Biochemist: Which surface of the target, a GIY-YIG domain-containing protein from Bacteroidota, does this nanobody cover? Numbering is sequential along each chain.

Target: MRDICCYILWSDMLMKFYTGACQFSLKDRIEKHNNGFYRGQHFSKQANDWRLFLKIEAIDYSHTIRIEQKVKSMKSSINIRNLKKYPELVENLKDSTRN

Starting nanobody: QVQLVESGGGLVRPGGSLRLSCAASGSSLSDYDMGWYRQAPGKQRELVARITRGGGPGYADSVKGRFTISRDNAKNAVYLQMNSLKPEDTAVYYCNAADILDVDDQYWGQGTQVTVSS

Predicted structure:
């Protein structure tokens, strides 16, 4: 099954979130981050302990990109943690980015 | 459920070495990323070393070049070789097993004390 989603990862080593978009296997995507597969220009290569914090399913890949952009604009770890704590915020995010 | 038991801690002089072991029961470690954390008195617990299920290691800057994490899935165990120990390494060391697809699916050992003192 394909994972069409925006994903938010957490690293205890860095104490930071990372946000990305996925079209195929989310597990494979996270493993690529953790084994340094994304070279040079990816923040995620600074750690090998990325774990899924939140998965936000989308209707298609363009929707995942719009969600990803909105999440990245949040800038605040409190705002990102609130997405997991309050499911209605995730639904509002998905709805407001549908088109 | 995974149960983790650390061993190998103790008292050692500065410059010395210790090897910590983490034995697992209940489930195979082969599906988990493994880590060693430490907590000194009055401080927050911190990630010291992590090894992916595929064997890729990573280290905190404070221990790079001195500590080596390894795993042996056949023995269901994870190890931390600690060389050139400093008083600043004094802490309780905890083994951690984590699923990369669920931040809430992780297991901790009881901890083993490492004391580096003259």
């Amino acid at each position: 099954m394909r994972d069409i989603c925006c994903y938010i990862l957490w690293s205890d080593m860095l104490m930071k979130f990372y946000t990305g978009a996925c079209q195929f296997s989310l597990k494979d995507r996270i493993e690529k981050h953790n084994n340094g597969f994304y070279r040079g220009q990816h923040f995620s290569k600074q750690a090998n302990d990325w774990r899924l914090f939140l998965k936000i399913e989308a209707i298609d890949y363009s929707h995942t990109i719009r969600i990803e952009q909105k999440v990245k604009s949040m800038k605040s770890s409190i705002n990102i943690r609130n997405l997991k704590k309050y499911p209605e915020l995730v639904e509002n995010l998905k709805d407001s980015t549908r088109n | 459920q995974v149960q983790l038991v650390e061993s190998g801690g103790g008292l050692v002089r500065p410059g010395g070495s210790l090897r910590l072991s983490c034995a697992a029961s209940g489930s195979s470690l082969s599906d988990y990323d493994m880590g060693w954390y430490r907590q000194a008195p009055g401080k927050q617990r911190e990630l010291v070393a992590r090894i992916t299920r595929g064997g890729g290691p990573g280290y905190a800057d404070s221990v790079k070049g001195r500590f080596t994490i390894s795993r042996d899935n056949a023995k269901n165990a994870v190890y931390l070789q600690m060389n050139s120990l400093k008083p600043e390494d004094t802490a309780v060391y905890y083994c951690n097993a984590a699923d990369i697809l669920d931040v809430d699916d992780q297991y901790w050992g009881q901890g083993t004390q490492v004391t580096v003192s003259s």

Structural biologist: CDR3 pairs its backbone with target strand residue L52 and reaches the helix bearing K27, I30 and E31. CDR2 and the framework cover target loops around N48 and D12. All structures and binding effects here are computed, not measured.

Biochemist: With the starting nanobody as the reference, what does R50D+G56K+P57Y do?

Structural biologist: R50 and G56 make backbone hydrogen bonds to target N48, which P57 grazes. The predicted effect is strongly negative, with no reliable pose. Replacing glycine and proline may reshape CDR2, and aspartate may repel target D49.

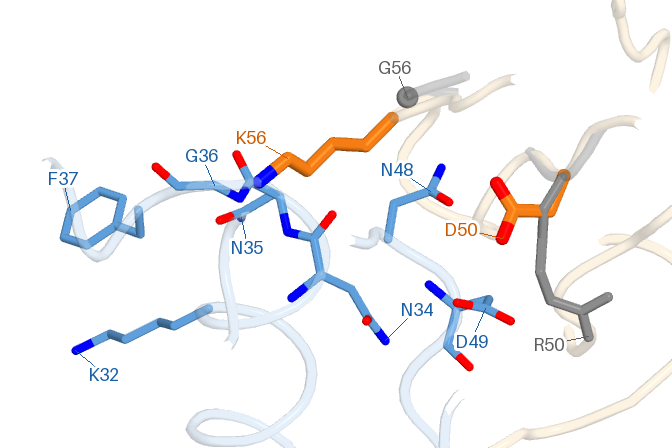
R50D and G56K overlaid on the earlier pose near target N48 and D49, with old side chains gray, new ones orange and target residues blue. Each close-up shows one of several predicted models, with close polar atoms joined by dashes; the description keeps to bonds found in a majority of the models.

Biochemist: And I100Q+L101Q, in CDR3?

Structural biologist: I100 rests against target I30 and E31, and L101 against target K27. The modelled interaction gets much weaker. No dependable pose emerges, but polar amides probably cover this helix less well than hydrophobic side chains.

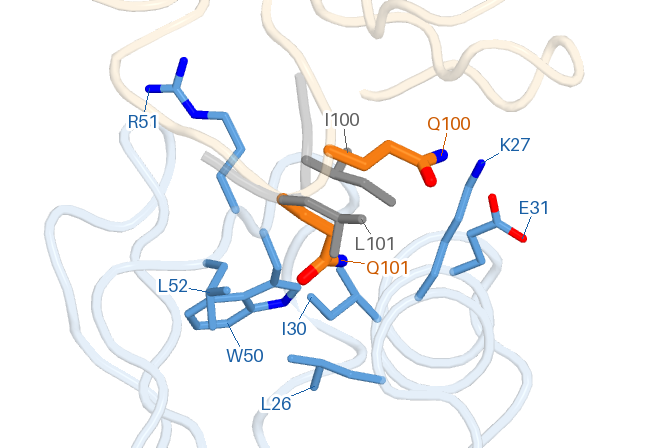
I100Q and L101Q overlaid on the earlier pose near target K27, I30 and E31.

Biochemist: What about T52R+Y59G?

Structural biologist: In CDR2, T52 contacts target N48 and Y59 skims target M13. This design is predicted to impair binding severely. Its placement is uncertain; arginine might crowd the interface, or glycine loosen the nanobody.

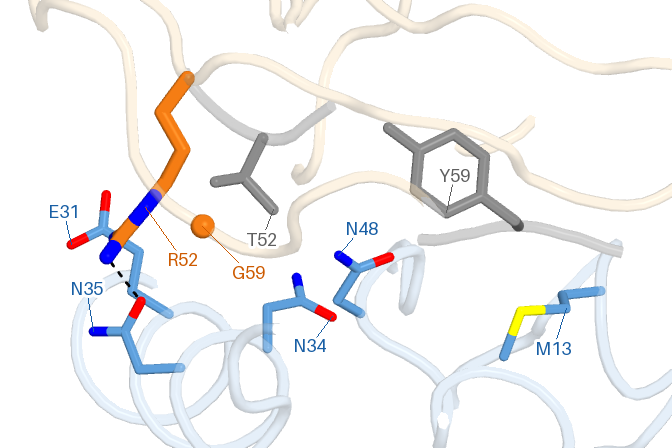
T52R and Y59G with target M13, N34 and N48.

Biochemist: L101S+V103L?

Structural biologist: L101 meets target K27, while V103 pairs with target L52's backbone and touches F53. The pair is computed to be very unfavorable. Without a trustworthy pose, lost helix coverage and crowding at the strand remain guesses.

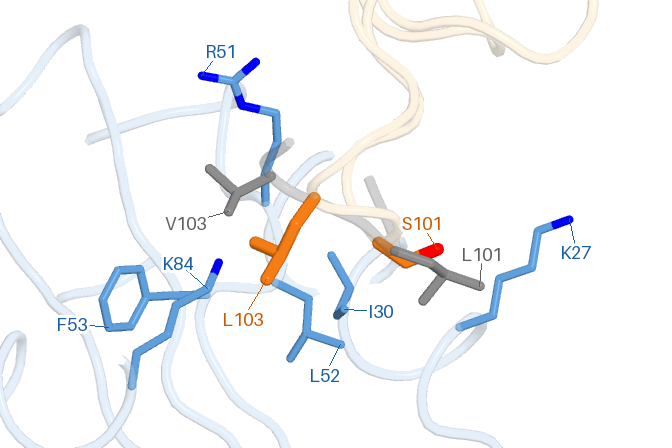
L101S and V103L overlaid on the earlier pose near target K27, L52 and F53.

Biochemist: How does D102L+Q106Y fare?

Structural biologist: In CDR3, D102 brushes target L52, and Q106 hydrogen-bonds to target R51. Predicted binding is much weaker, and the pose unresolved. Tyrosine may be unable to reproduce glutamine's bond.

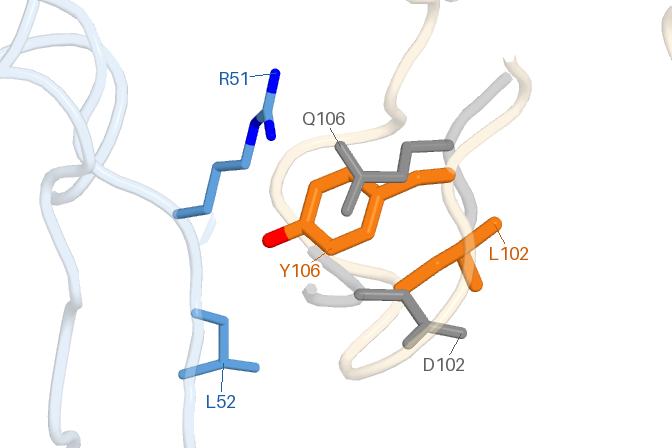
D102L and Q106Y with target R51 and L52.

Biochemist: And I51V+N96R?

Structural biologist: Binder I51 and N96 lightly touch target N48 and R51, respectively. The predicted effect is negative. No clear pose results, though the new arginine might repel target R51.

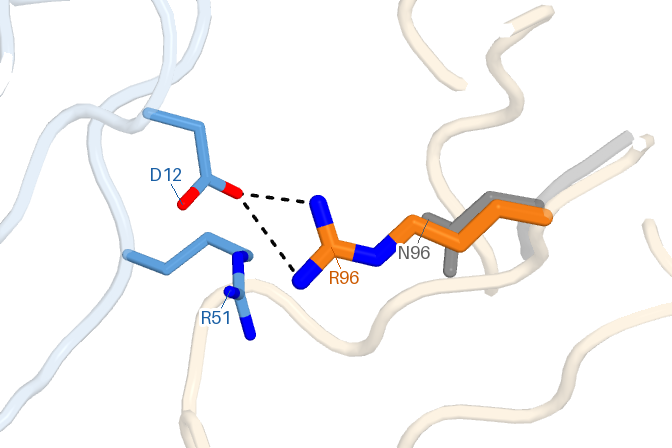
N96R with target D12 and R51.

Biochemist: What about D33Q+T52N?

Structural biologist: D33, in CDR1, hardly reaches target N34 and N48; T52 lies against the latter. This design is predicted to improve binding and becomes the reference. Q33 hydrogen-bonds to target N48's backbone and contacts D49, while N52 bonds to target N35 and the N34 backbone. CDR3 gains backbone bonds to target R51, although R50 loses its bond to target N48. Neutral amides, which both donate and accept hydrogen bonds, plausibly suit this polar patch, but neither substitution is isolated.

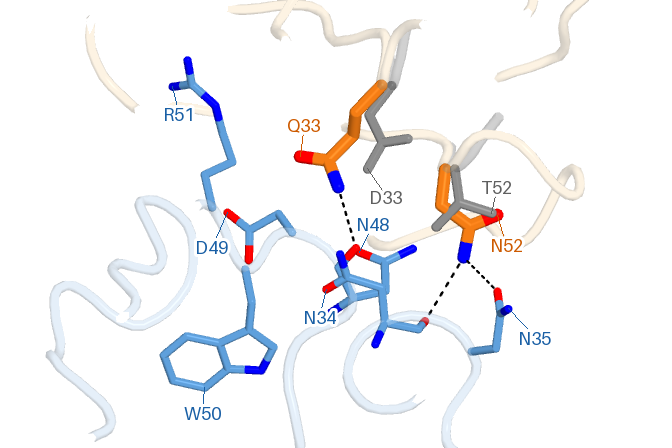
D33Q and T52N with target N34, N35, N48 and D49.

Biochemist: G56D+D104A?

Structural biologist: G56 has its backbone bond to target N48, and D104 forms a salt bridge with target K84. The modelled interaction gets far weaker. Both contacts vanish, as does Q33's bond to target N48. Glycine's flexibility, the charge pair or both may matter.

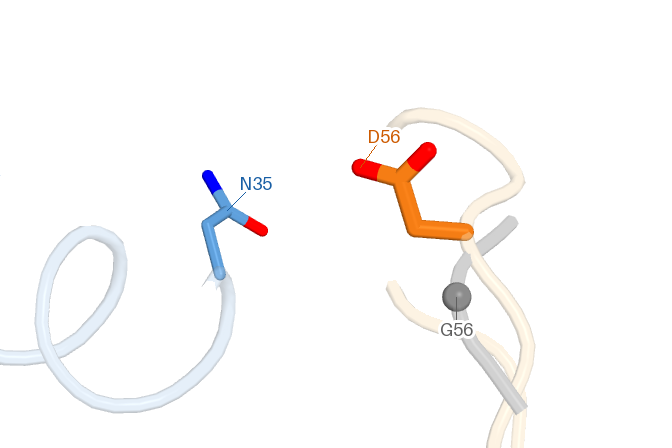
G56D with target N35.

Biochemist: What does V103T+D104W do?

Structural biologist: V103 lies along target R51, L52 and F53, beside D104's bridge. The predicted effect is strongly negative. T103 keeps only glancing contacts, and W104 finds no stable partner. Threonine resembles valine in shape, so its polarity or the lost bridge may release this stretch.

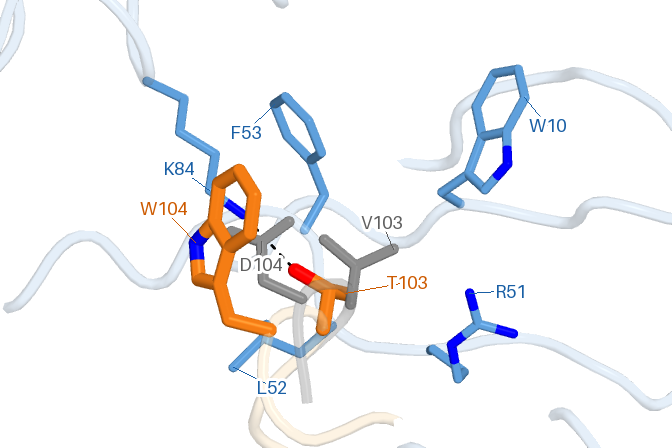
V103T and D104W with target R51, L52, F53 and K84.

Biochemist: And R53N+L101I?

Structural biologist: R53, in CDR2, forms a salt bridge with target E31, and L101 leans on target K27. The design is computed to be unfavorable. I101 keeps that contact and adds target L26, but N53 scarcely reaches target E31. The extra packing may not repay the lost bridge and hydrogen bonds lost elsewhere.

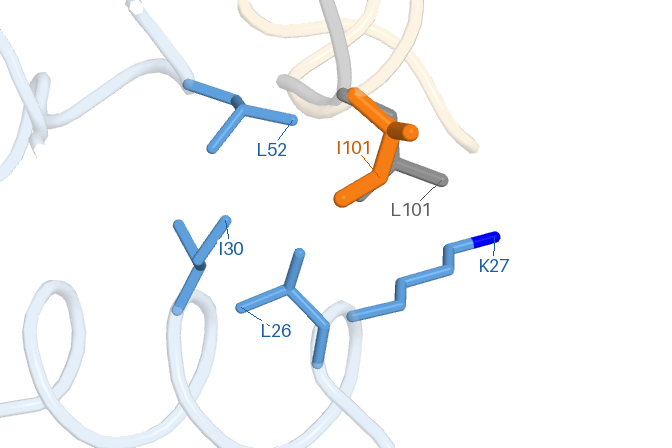
L101I with target L26, K27 and I30.

Biochemist: How about P57S+D99S?

Structural biologist: P57 and D99 make backbone bonds to target N48 and R51, respectively. The modelled interaction gets stronger, making this the reference. Both serines keep those bonds. Q33 gains contact with target R51 and R50 bridges to target D12, while some hydrogen bonds to target N48 and N35 disappear. The loops may settle differently, but this mixed exchange offers no clear explanation.

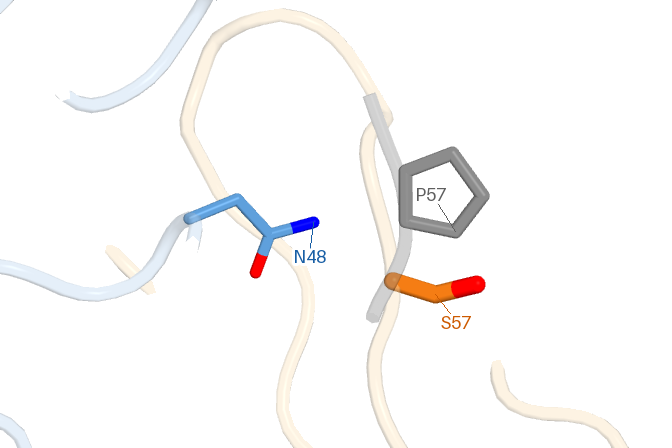
P57S with target N48.

Biochemist: S57Y+I100T?

Structural biologist: S57 bonds to target N48; I100 covers target I30 and E31 and pairs with L52. Predicted binding is essentially unchanged, so the reference stays. Both backbone bonds persist, though T100 gives up the helix packing. These positions may depend mainly on their backbones, or the substitutions may offset each other.

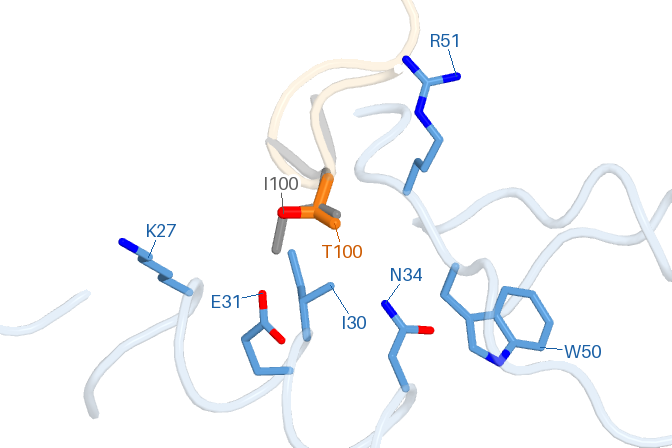
I100T with target I30, E31 and R51.

Biochemist: What about N52Q+Y59L+A98G?

Structural biologist: N52 bonds to the backbones of target N34 and N48, Y59 grazes target M13, and A98 sits against target R51. The predicted effect is positive, and this becomes the reference. Q52 rests on target N34 and keeps the N48 bond, while L59 and G98 make little contact. Binder D31 gains a salt bridge with target K27, and Q33 bonds to target D49's backbone. Together, the substitutions may seat CDR1 better.

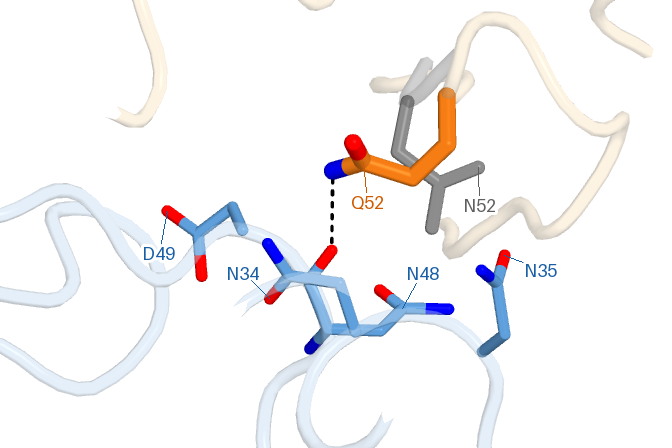
N52Q with target N34, N35 and N48.

Biochemist: And Q52Y+V103D?

Structural biologist: Q52 spans target N34 and N48, and V103 holds the target strand. This design is predicted to impair binding greatly, leaving no credible pose. Burying a charge against target F53 could be costly, as could fitting a ring into the polar patch.

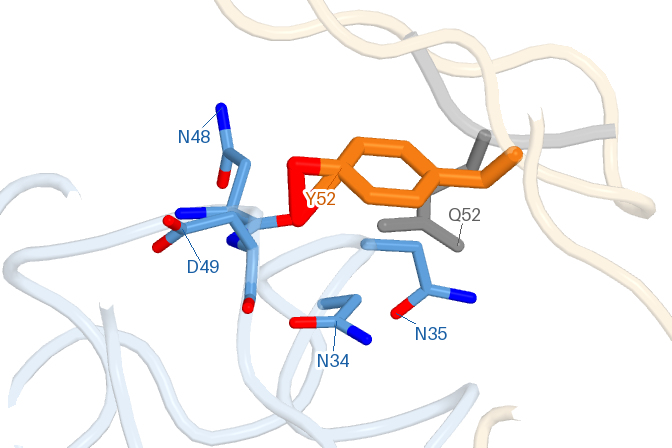
Q52Y with target N34, N35 and N48.

Biochemist: Q33D+Q52N?

Structural biologist: Q33 engages target D49 and R51, and Q52 target N34 and N48. Restoring these earlier residues is computed to be highly unfavorable. D33 only brushes target N34, N52 bonds to target N35, and D31's bridge disappears. Since N52 featured in an earlier gain, the likelier cause is aspartate, which is shorter than glutamine and charged like target D49.

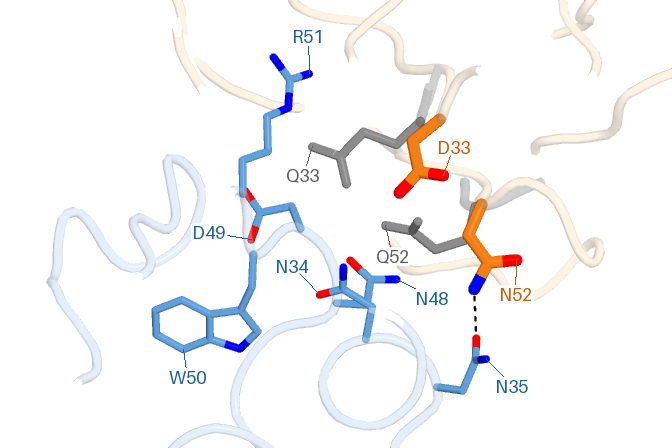
Q33D and Q52N with target N34, N35, D49 and R51.

Biochemist: What does Q33D+S57W do?

Structural biologist: Q33 has those same contacts, and S57 its backbone bond to target N48. The modelled interaction gets much weaker. The nanobody shifts, with W57 against target G40, D33 lacking a steady partner and Y37 losing its bond to target D12. This again suggests aspartate fits poorly, though tryptophan's bulk may contribute.

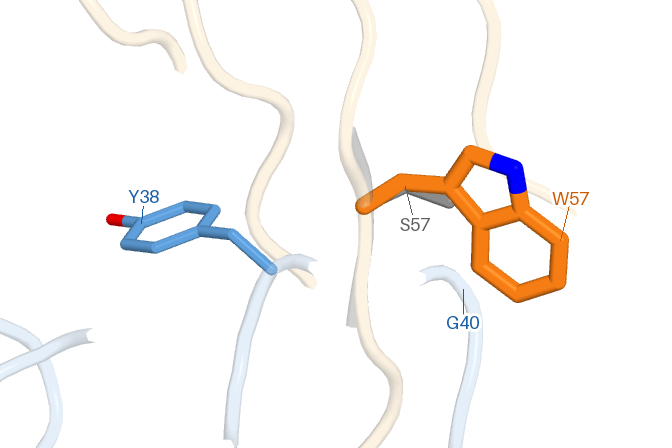
S57W near target Y38 and G40, with the old binder overlaid on the new pose.

Biochemist: And S99L+D102S?

Structural biologist: Both residues skim target R51, and D102 also target L52 and K84. The predicted effect is large and negative. Their replacements remain peripheral, yet D31's bridge and Q33's bond to target D49 are lost. Local contacts do not explain this; CDR3's shape may be involved.

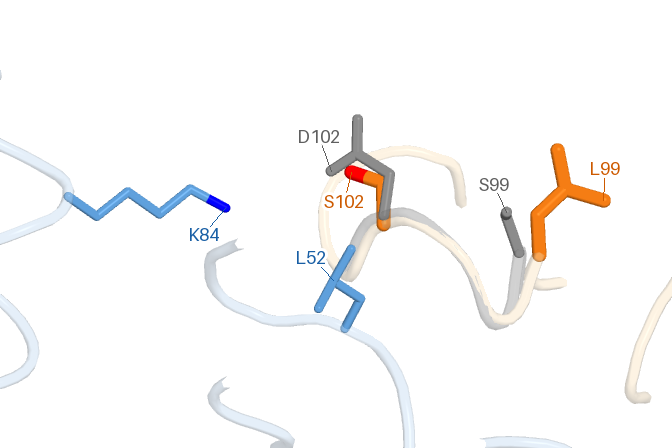
S99L and D102S with target L52 and K84.

Biochemist: How about L59F+L101Y?

Structural biologist: L59 just reaches target M13, and L101 lies on target K27. The design is predicted to impair binding. F59 stays marginal, while Y101 keeps its contact and hydrogen-bonds to target E31. R53 also bridges to target E31, but losing D31's bridge to target K27 may outweigh these gains.

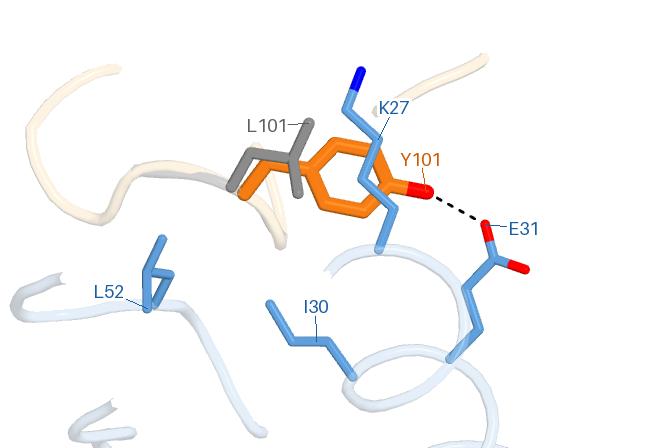
L101Y with target K27, I30 and E31.

Biochemist: Which design comes out best overall?

Structural biologist: The one carrying D33Q+T52Q+P57S+Y59L+A98G+D99S. It is predicted to bind far better than the start, with a confidently modelled interface.

Its sequence: QVQLVESGGGLVRPGGSLRLSCAASGSSLSDYQMGWYRQAPGKQRELVARIQRGGGSGLADSVKGRFTISRDNAKNAVYLQMNSLKPEDTAVYYCNAGSILDVDDQYWGQGTQVTVSS

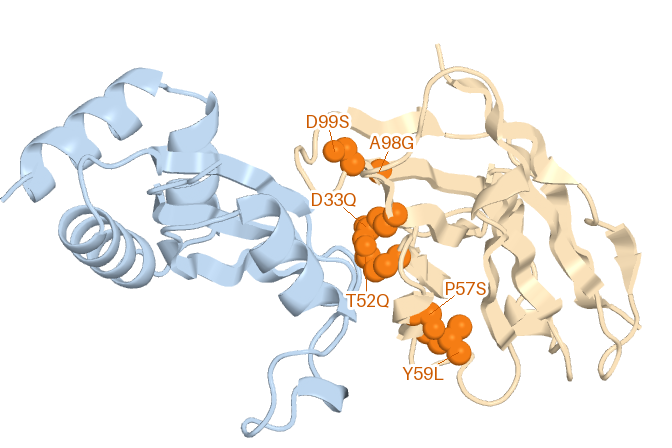
The final complex, with the target pale blue, the binder pale orange and side chains that differ from the start as orange spheres.

Biochemist: So what does this target want from a binder?

Structural biologist: The predictions favor CDR3 backbone pairing with target L52 through positions 100 and 103, with valine at 103 against target F53, leucine at 101 against target K27 and glutamine at 106 bonding to target R51. They favor neutral amides at 33 and 52 for the target's exposed backbone, and aspartates at 31 and 104 facing target K27 and K84. Framework Y37 and L47 cover the target's D12 loop, while small residues fit at 56, 57, 98 and 99.

They disfavor designs with aspartate at 33, large side chains at 52, serine or glutamine at 101, or replacements for V103 and D104. Because every substitution comes with others, each preference remains an inference.